# Side-chain replacements in a minibinder for molybdopterin synthase

The target was the catalytic subunit of bacterial molybdopterin synthase.

Target sequence: MPVSITREPIDLMALRQRAMHPQAGAVLIFCGDIRNHSDNQSVDKLEYESHESMALNQMNQVVEEASRHWPMHYVEVIHRLGTMEIMECSIAIAVSTSHRADAYEASRFIIDTVKRSVPIWKKEYFSDGQTSWSEGSEAGSVKEGGISSK

Starting binder: GISKKEDKEFQKEEDALVDKFVDLFERALEIFLNPKAPESKKARKTVIKDLEKFIKEFKKFLKKFPNHPEREKAGFRLKYAQFFLKFLKAL

Modelled complex:
């Protein structure tokens, strides 16, 4: 299956090996890593939670749509759930194509589209001991209280 | 805290709304991924109407349970519905 959810650390070297193809002149790996802050507050760790079947379906539909636009020799999307430390990889995308233009375009479409709508939530553990749930989407979170934001 | 009765009522109402959300998410996602397809254009108005109805129902649900410990997490479904509604109206 080209999409998966895991609670184990993502093995990026194995992913790179799986993406090799004799006809692929380009292999592109994207890693989305946990940063040490959110909204100017220090974050100690994150916990990701999801409706797993909805997330798998969303990621699969995104890959299927990408496949209609760009010929890919290999594609894989791995999203990690559970508790993660700073700098750990929460999402990895591998794309291999004959030439680099398709790799960049397909990879960009996949990550941007997944990040816009994947039904994954994150719980941020701030350094002051507070916690907060937010969307895992690339667009910033809409804050409770009705004040407009991103 | 909340009572056992309040918690049971929250879960029952949330379950019913989650079933609606799963259906709406899938229908909205199909349009989101291929908005110019004939089937997406045909479905757009109906999905917008259903999203608007869901958002009203979900806001009433959240207002009914202002102190439930799972209220914030449950509210993410509202944010996703609002995201899709904004996208579909802008097409």
């Amino acid at each position: 299956m080209p999409v998966s959810i895991t609670r184990e650390p993502i093995d990026l070297m194995a992913l790179r090996q799986r993406a090799m193809h004799p006809q692929a002149g380009a292999v592109l790996i994207f890693c989305g890593d946990i940063r040490n802050h959110s909204d100017n507050q220090s974050v100690d760790k994150l916990e990701y939670e999801s409706h797993e079947s909805m997330a798998l379906n969303q990621m699969n539909q995104v890959v299927e749509e990408a496949s209609r636009h760009w010929p890919m020799h290999y594609v894989e999307v791995i999203h990690r759930l559970g508790t993660m430390e700073i700098m750990e990889c929460s999402i990895a995308i591998a794309v291999s194509t004959s030439h680099r233009a398709d790799a960049y375009e397909a990879s960009r479409f996949i990550i941007d589209t997944v990040k816009r709508s994947v039904p994954i939530w994150k719980k941020e553990y701030f350094s002051d001991g507070q916690t907060s749930w937010s969307e895992g989407s690339e667009a910033g979170s809409v804050k409770e209280g009705g004040i407009s934001s991103k | 805290g909340i009572s056992k009765k309040e918690d049971k009522e929250f879960q029952k109402e949330e379950d019913a709304l989650v079933d609606k959300f799963v259906d709406l998410f899938e229908r909205a996602l199909e349009i989101f991924l291929n908005p110019k397809a004939p089937e997406s254009k045909k479905a757009r108005k109906t999905v917008i109407k259903d999203l608007e109805k869901f958002i009203k129902e979900f806001k009433k649900f959240l207002k009914k349970f202002p102190n439930h410990p799972e209220r914030e997490k449950a509210g993410f479904r509202l944010k996703y519905a609002q995201f899709f509604l904004k996208f579909l109206k802008a097409l």

All structures and outcomes here were computed, not measured.

## Step 1: Positions 83 and 84

With lysine in place of Phe83 and tyrosine in place of Phe84, both in binder helix 3, the modelled interface improved greatly. Phe83 had only grazed the target, whereas Lys83 formed a salt bridge with target Glu135. Tyr84, bearing a hydroxyl, hydrogen-bonded to the backbone of target Ser117. Both polar pairings plausibly helped, but they arrived together and the pose shifted. This variant became the parent, the basis for subsequent replacements.

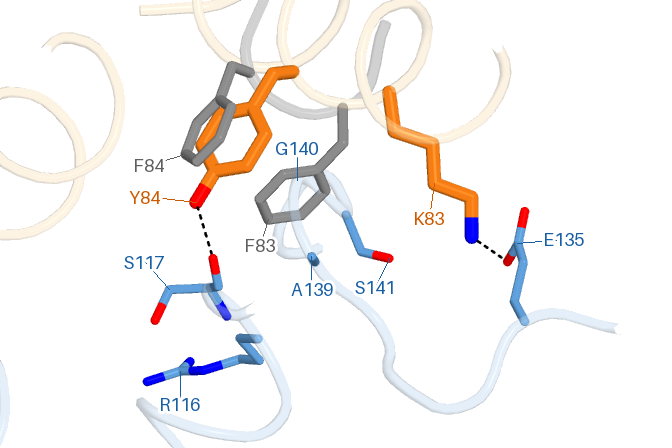
Lysine in place of Phe83 and tyrosine in place of Phe84 near target Ser117 and Glu135, with old side chains gray, new ones orange and target residues blue. Each close-up shows one of several predicted models, with close polar atoms joined by dashes; only those that persist from model to model count as bonds in the text.

## Step 2: Positions 26, 33 and 72

Aspartate in place of Glu26, proline in place of Leu33 and alanine in place of Glu72 sharply reduced predicted binding, and were discarded. The original residues had contacted target Asn57, Gln61 and Trp133, respectively; the variant could not be placed reliably. Proline may have distorted binder helix 1, though its effect was not isolated.

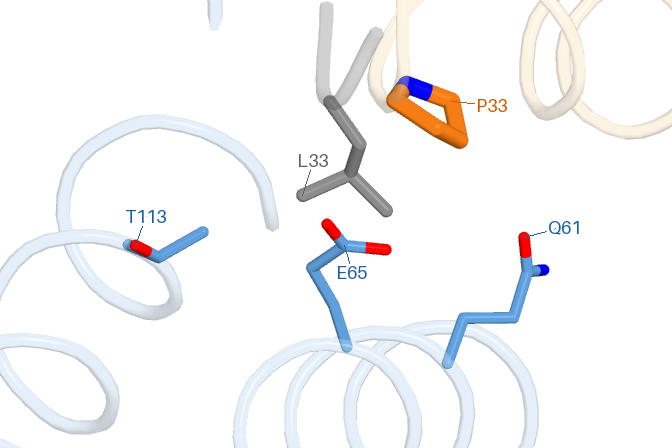
Proline in place of Leu33, overlaid on the parent's pose near target Gln61 and Glu65.

## Step 3: Position 72

With tryptophan in place of Glu72 in helix 3, the modelled interface deteriorated severely, so the parent stayed. Glutamate had rested against target Trp133. No trustworthy pose emerged, leaving crowding by the bulky ring only a conjecture.

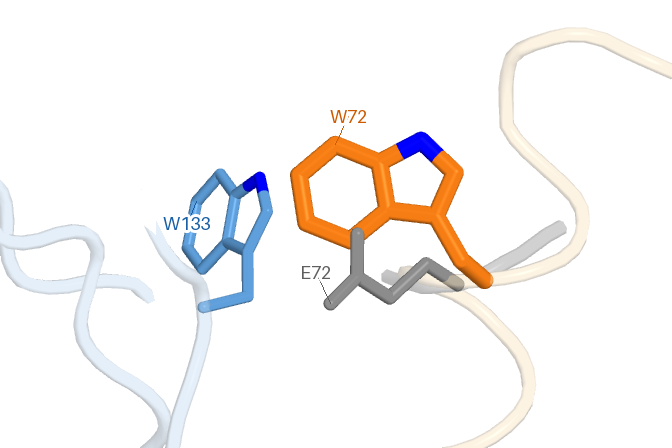
Tryptophan in place of Glu72, overlaid on the parent's pose beside target Trp133.

## Step 4: Position 87

Tyrosine in place of Phe87 in helix 3 left predicted binding essentially unchanged and was not kept. Either ring merely brushed target Gly140 and Val142, and the added hydroxyl apparently found no useful partner.

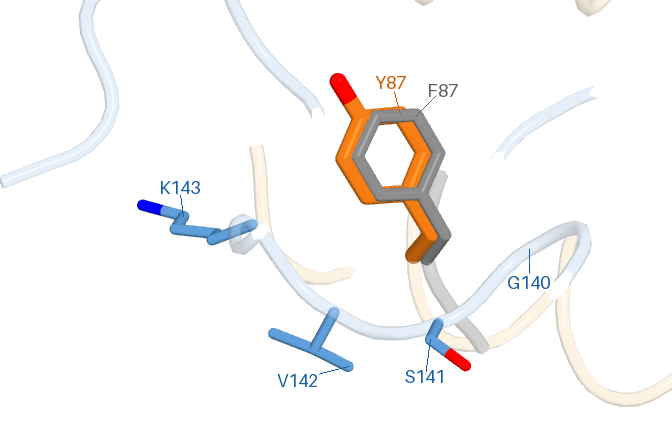
Tyrosine in place of Phe87 near target Gly140, Ser141 and Val142.

## Step 5: Position 34

Arginine in place of Asn34, in a binder loop, improved predicted binding and was carried forward. Asparagine had scarcely reached target Glu65, while the longer, positive arginine lay against it and formed a salt bridge. That attraction seemingly outweighed repulsion from nearby target Arg68.

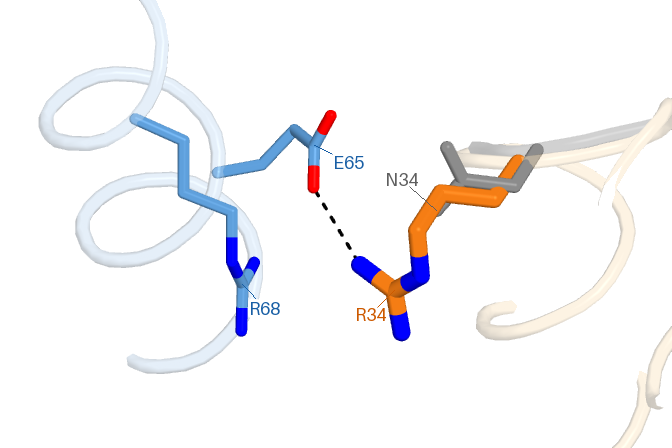
Arginine in place of Asn34 near target Glu65 and Arg68.

## Step 6: Position 76

Methionine in place of Phe76 in helix 3 improved the modelled interface and joined the parent. Both side chains lay against target Trp121, Trp133, Ser134 and Glu135. Flexible methionine may have fitted these strands better, letting binder Glu72 make its new hydrogen bond to the backbone of target Trp133.

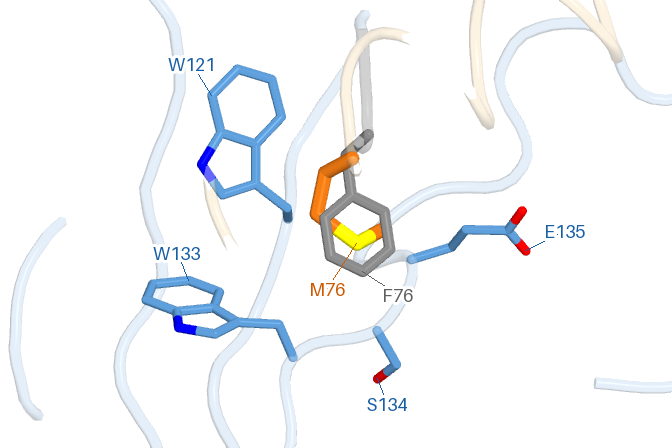
Methionine in place of Phe76 near target Trp121, Trp133 and Glu135.

## Step 7: Positions 25 and 30

With serine in place of Phe25 and lysine in place of Glu30 in helix 1, predicted binding held steady, and neither was kept. Ser25 gave up the ring's contact with target Pro119 but still hydrogen-bonded to target Gln58. Position 30 hardly met the target with either charge.

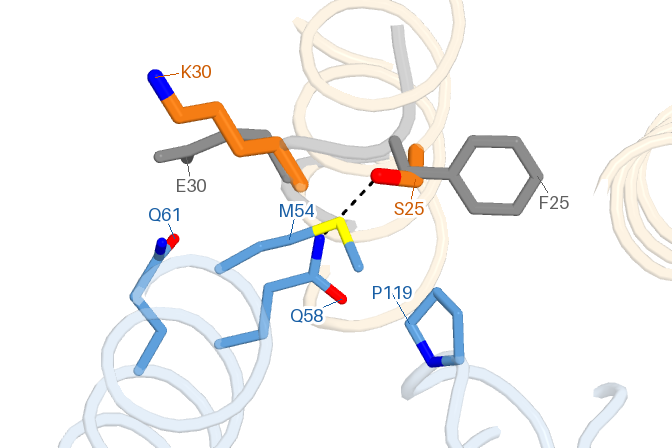
Serine in place of Phe25 and lysine in place of Glu30 near target Gln58, Gln61 and Pro119.

## Step 8: Positions 29, 32 and 77

Tyrosine in place of Leu29, tryptophan in place of Phe32 and isoleucine in place of Arg77 greatly reduced predicted binding, and were dropped. They kept their old neighbors and reached new ones, including target Val62, Thr113 and His51, respectively. However, binder Phe21, Val22 and Phe25 lost interactions with target Pro119, Met54 and Gln58. The larger rings perhaps displaced helix 1, although losing the arginine could also have mattered.

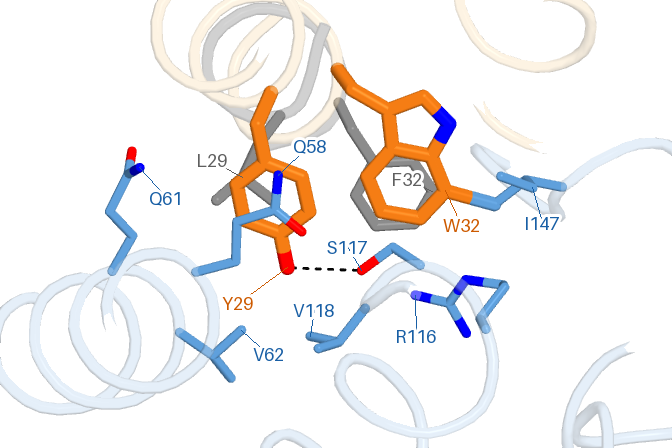
Tyrosine in place of Leu29 and tryptophan in place of Phe32 near target Gln58, Arg116 and Ser117.

## Step 9: Positions 37, 72 and 80

Given serine in place of Ala37, lysine in place of Glu72 and phenylalanine in place of Tyr80, the modelled interface deteriorated, and the parent stood. Loop position 37 had no lasting target contact. Lys72 lost glutamate's hold on target Trp133, while Phe80, lacking a hydroxyl, lost hydrogen bonds to target Ile120, Gly136 and Ser137. Either loss could have contributed.

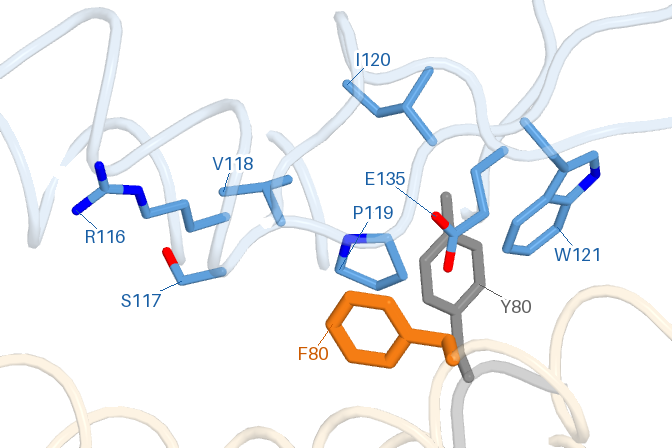
Phenylalanine in place of Tyr80 near target Ser117, Pro119 and Ile120.

## Step 10: Positions 25, 26 and 87

Serine in place of Phe25, aspartate in place of Glu26 and methionine in place of Phe87 improved predicted binding, giving a new parent. Ser25 hydrogen-bonded to target Gln58, as did the shorter Asp26, whose predecessor had reached target Asn57. Position 87 moved from target Gly140 to Arg116, whose long side chain could suit methionine. Since serine had brought no gain in step 7, the other replacements or the combination probably mattered.

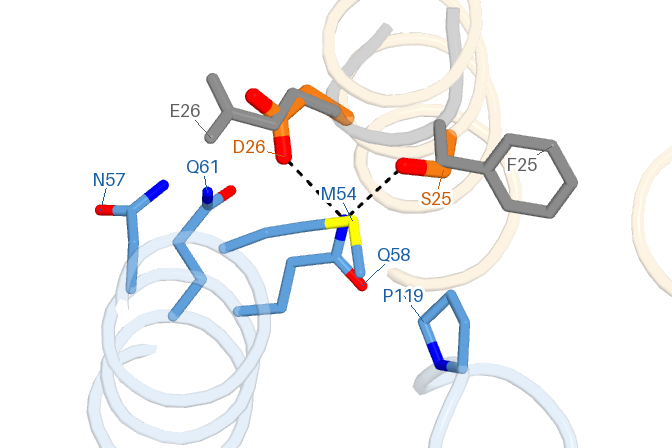
Serine in place of Phe25 and aspartate in place of Glu26 near target Asn57 and Gln58.

## Step 11: Position 72

Serine in place of Glu72 made no clear difference to predicted binding and was not adopted. Close contact with target Trp133 and the hydrogen bond to its backbone disappeared, suggesting that neither was essential in this parent.

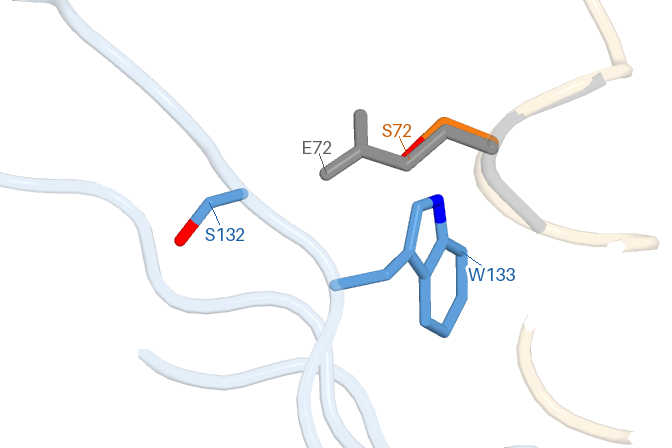
Serine in place of Glu72 near target Ser132 and Trp133.

## Step 12: Positions 73, 77 and 80

Helix 3 received glutamate in place of Lys73, threonine in place of Arg77 and phenylalanine in place of Tyr80. Predicted binding was about the same, so the parent remained. Phe80 lost hydrogen bonds to the target backbone but still lay against target Pro119 and Trp121. New hydrogen bonds from Glu73 and Thr77 to target Trp121 and His51, respectively, may have compensated.

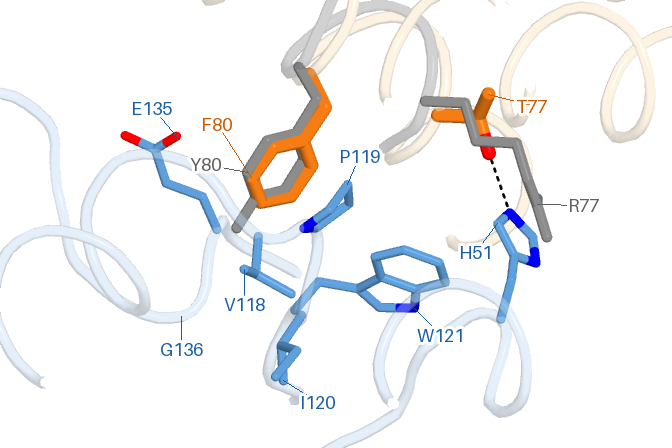
Threonine in place of Arg77 and phenylalanine in place of Tyr80 near target His51, Pro119 and Trp121.

## Step 13: Positions 30, 66 and 84

With lysine in place of Glu30, lysine in place of Pro66 and aspartate in place of Tyr84, the modelled interface fared much as before, and none was retained. Positions 30 and 66 had little or no target contact. Asp84 lost tyrosine's packing and hydrogen bond with target Ser117; the contacts did not clearly explain why this was tolerated.

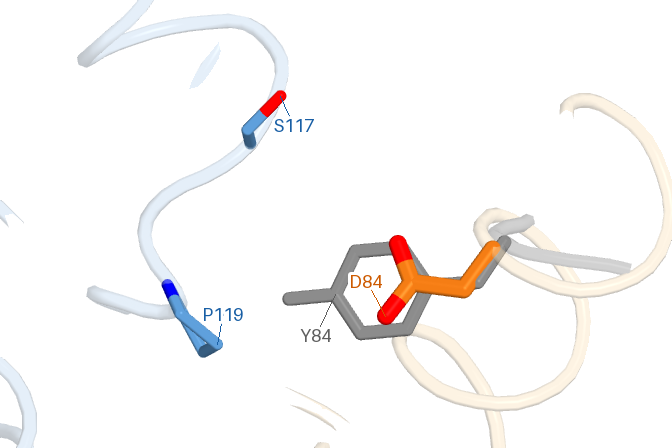
Aspartate in place of Tyr84 near target Ser117 and Pro119.

## Step 14: Positions 10, 25 and 34

Tyrosine in place of Phe10, methionine in place of Ser25 and asparagine in place of Arg34 reduced predicted binding and were set aside. Position 10 stayed off the interface, and Met25 gained contact with target Met54 and Pro119. Asn34 offered target Glu65 a hydrogen bond instead of a salt bridge, a likely cost given step 5.

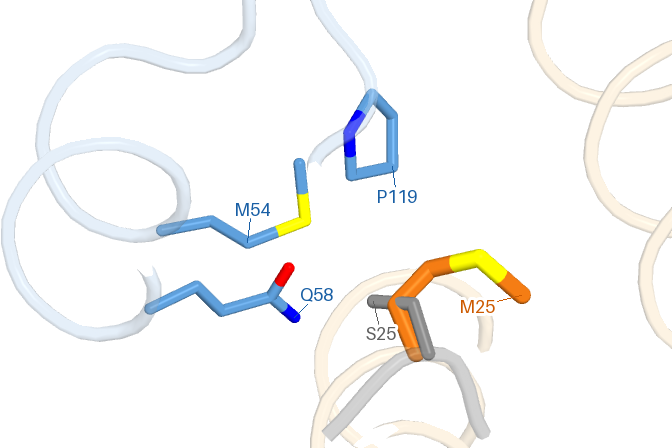
Methionine in place of Ser25 near target Met54, Gln58 and Pro119.

## Step 15: Positions 37 and 71

Serine in place of Ala37 and lysine in place of Arg71 left predicted binding effectively unchanged and were not kept. Neither position engaged the target consistently, before or after.

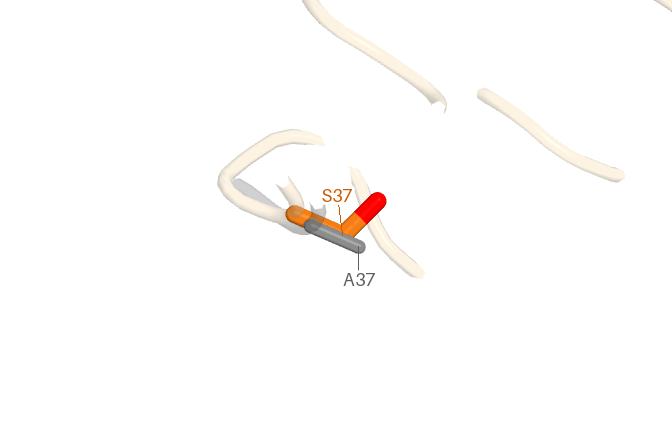
Serine in place of Ala37, with no target residue near enough to draw.

## What the predictions favored

The best design came from step 10, with predicted binding greatly improved over the start. It carried Ser25, Asp26, Arg34, Met76, Lys83, Tyr84 and Met87.

Final binder: GISKKEDKEFQKEEDALVDKFVDLSDRALEIFLRPKAPESKKARKTVIKDLEKFIKEFKKFLKKFPNHPEREKAGMRLKYAQKYLKMLKAL

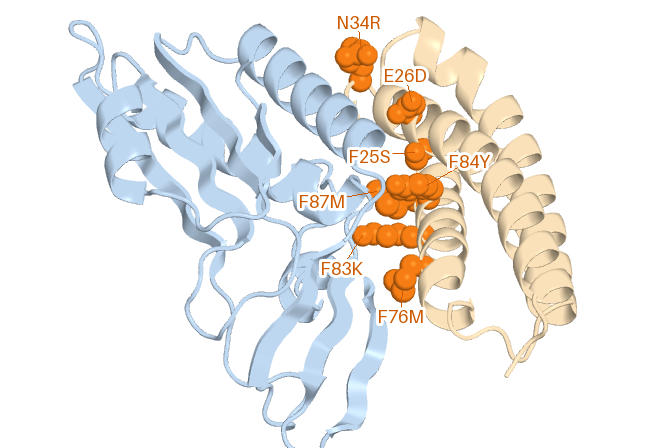
The final complex, with the target pale blue, the binder pale orange and side chains differing from the start as orange spheres.

Along binder helix 1, the predictions favored hydrophobic residues at 21, 22, 29 and 33 against the target surface around Met54 and Gln61, with short polar residues at 25 and 26 facing target Gln58. Loop position 34 benefited from arginine opposite target Glu65.

In helix 3, they favored flexible methionine at 76 against target Trp121 and Trp133. An aromatic ring at 80 covered target Pro119, though its hydroxyl was not always needed. Lysine at 83 facing target Glu135, tyrosine at 84 and methionine at 87 were supported only in combinations, and Tyr84 appeared replaceable.

The predictions argued against tryptophan at 72 and, less certainly because other replacements accompanied them, against proline at 33 and larger rings at 29 and 32.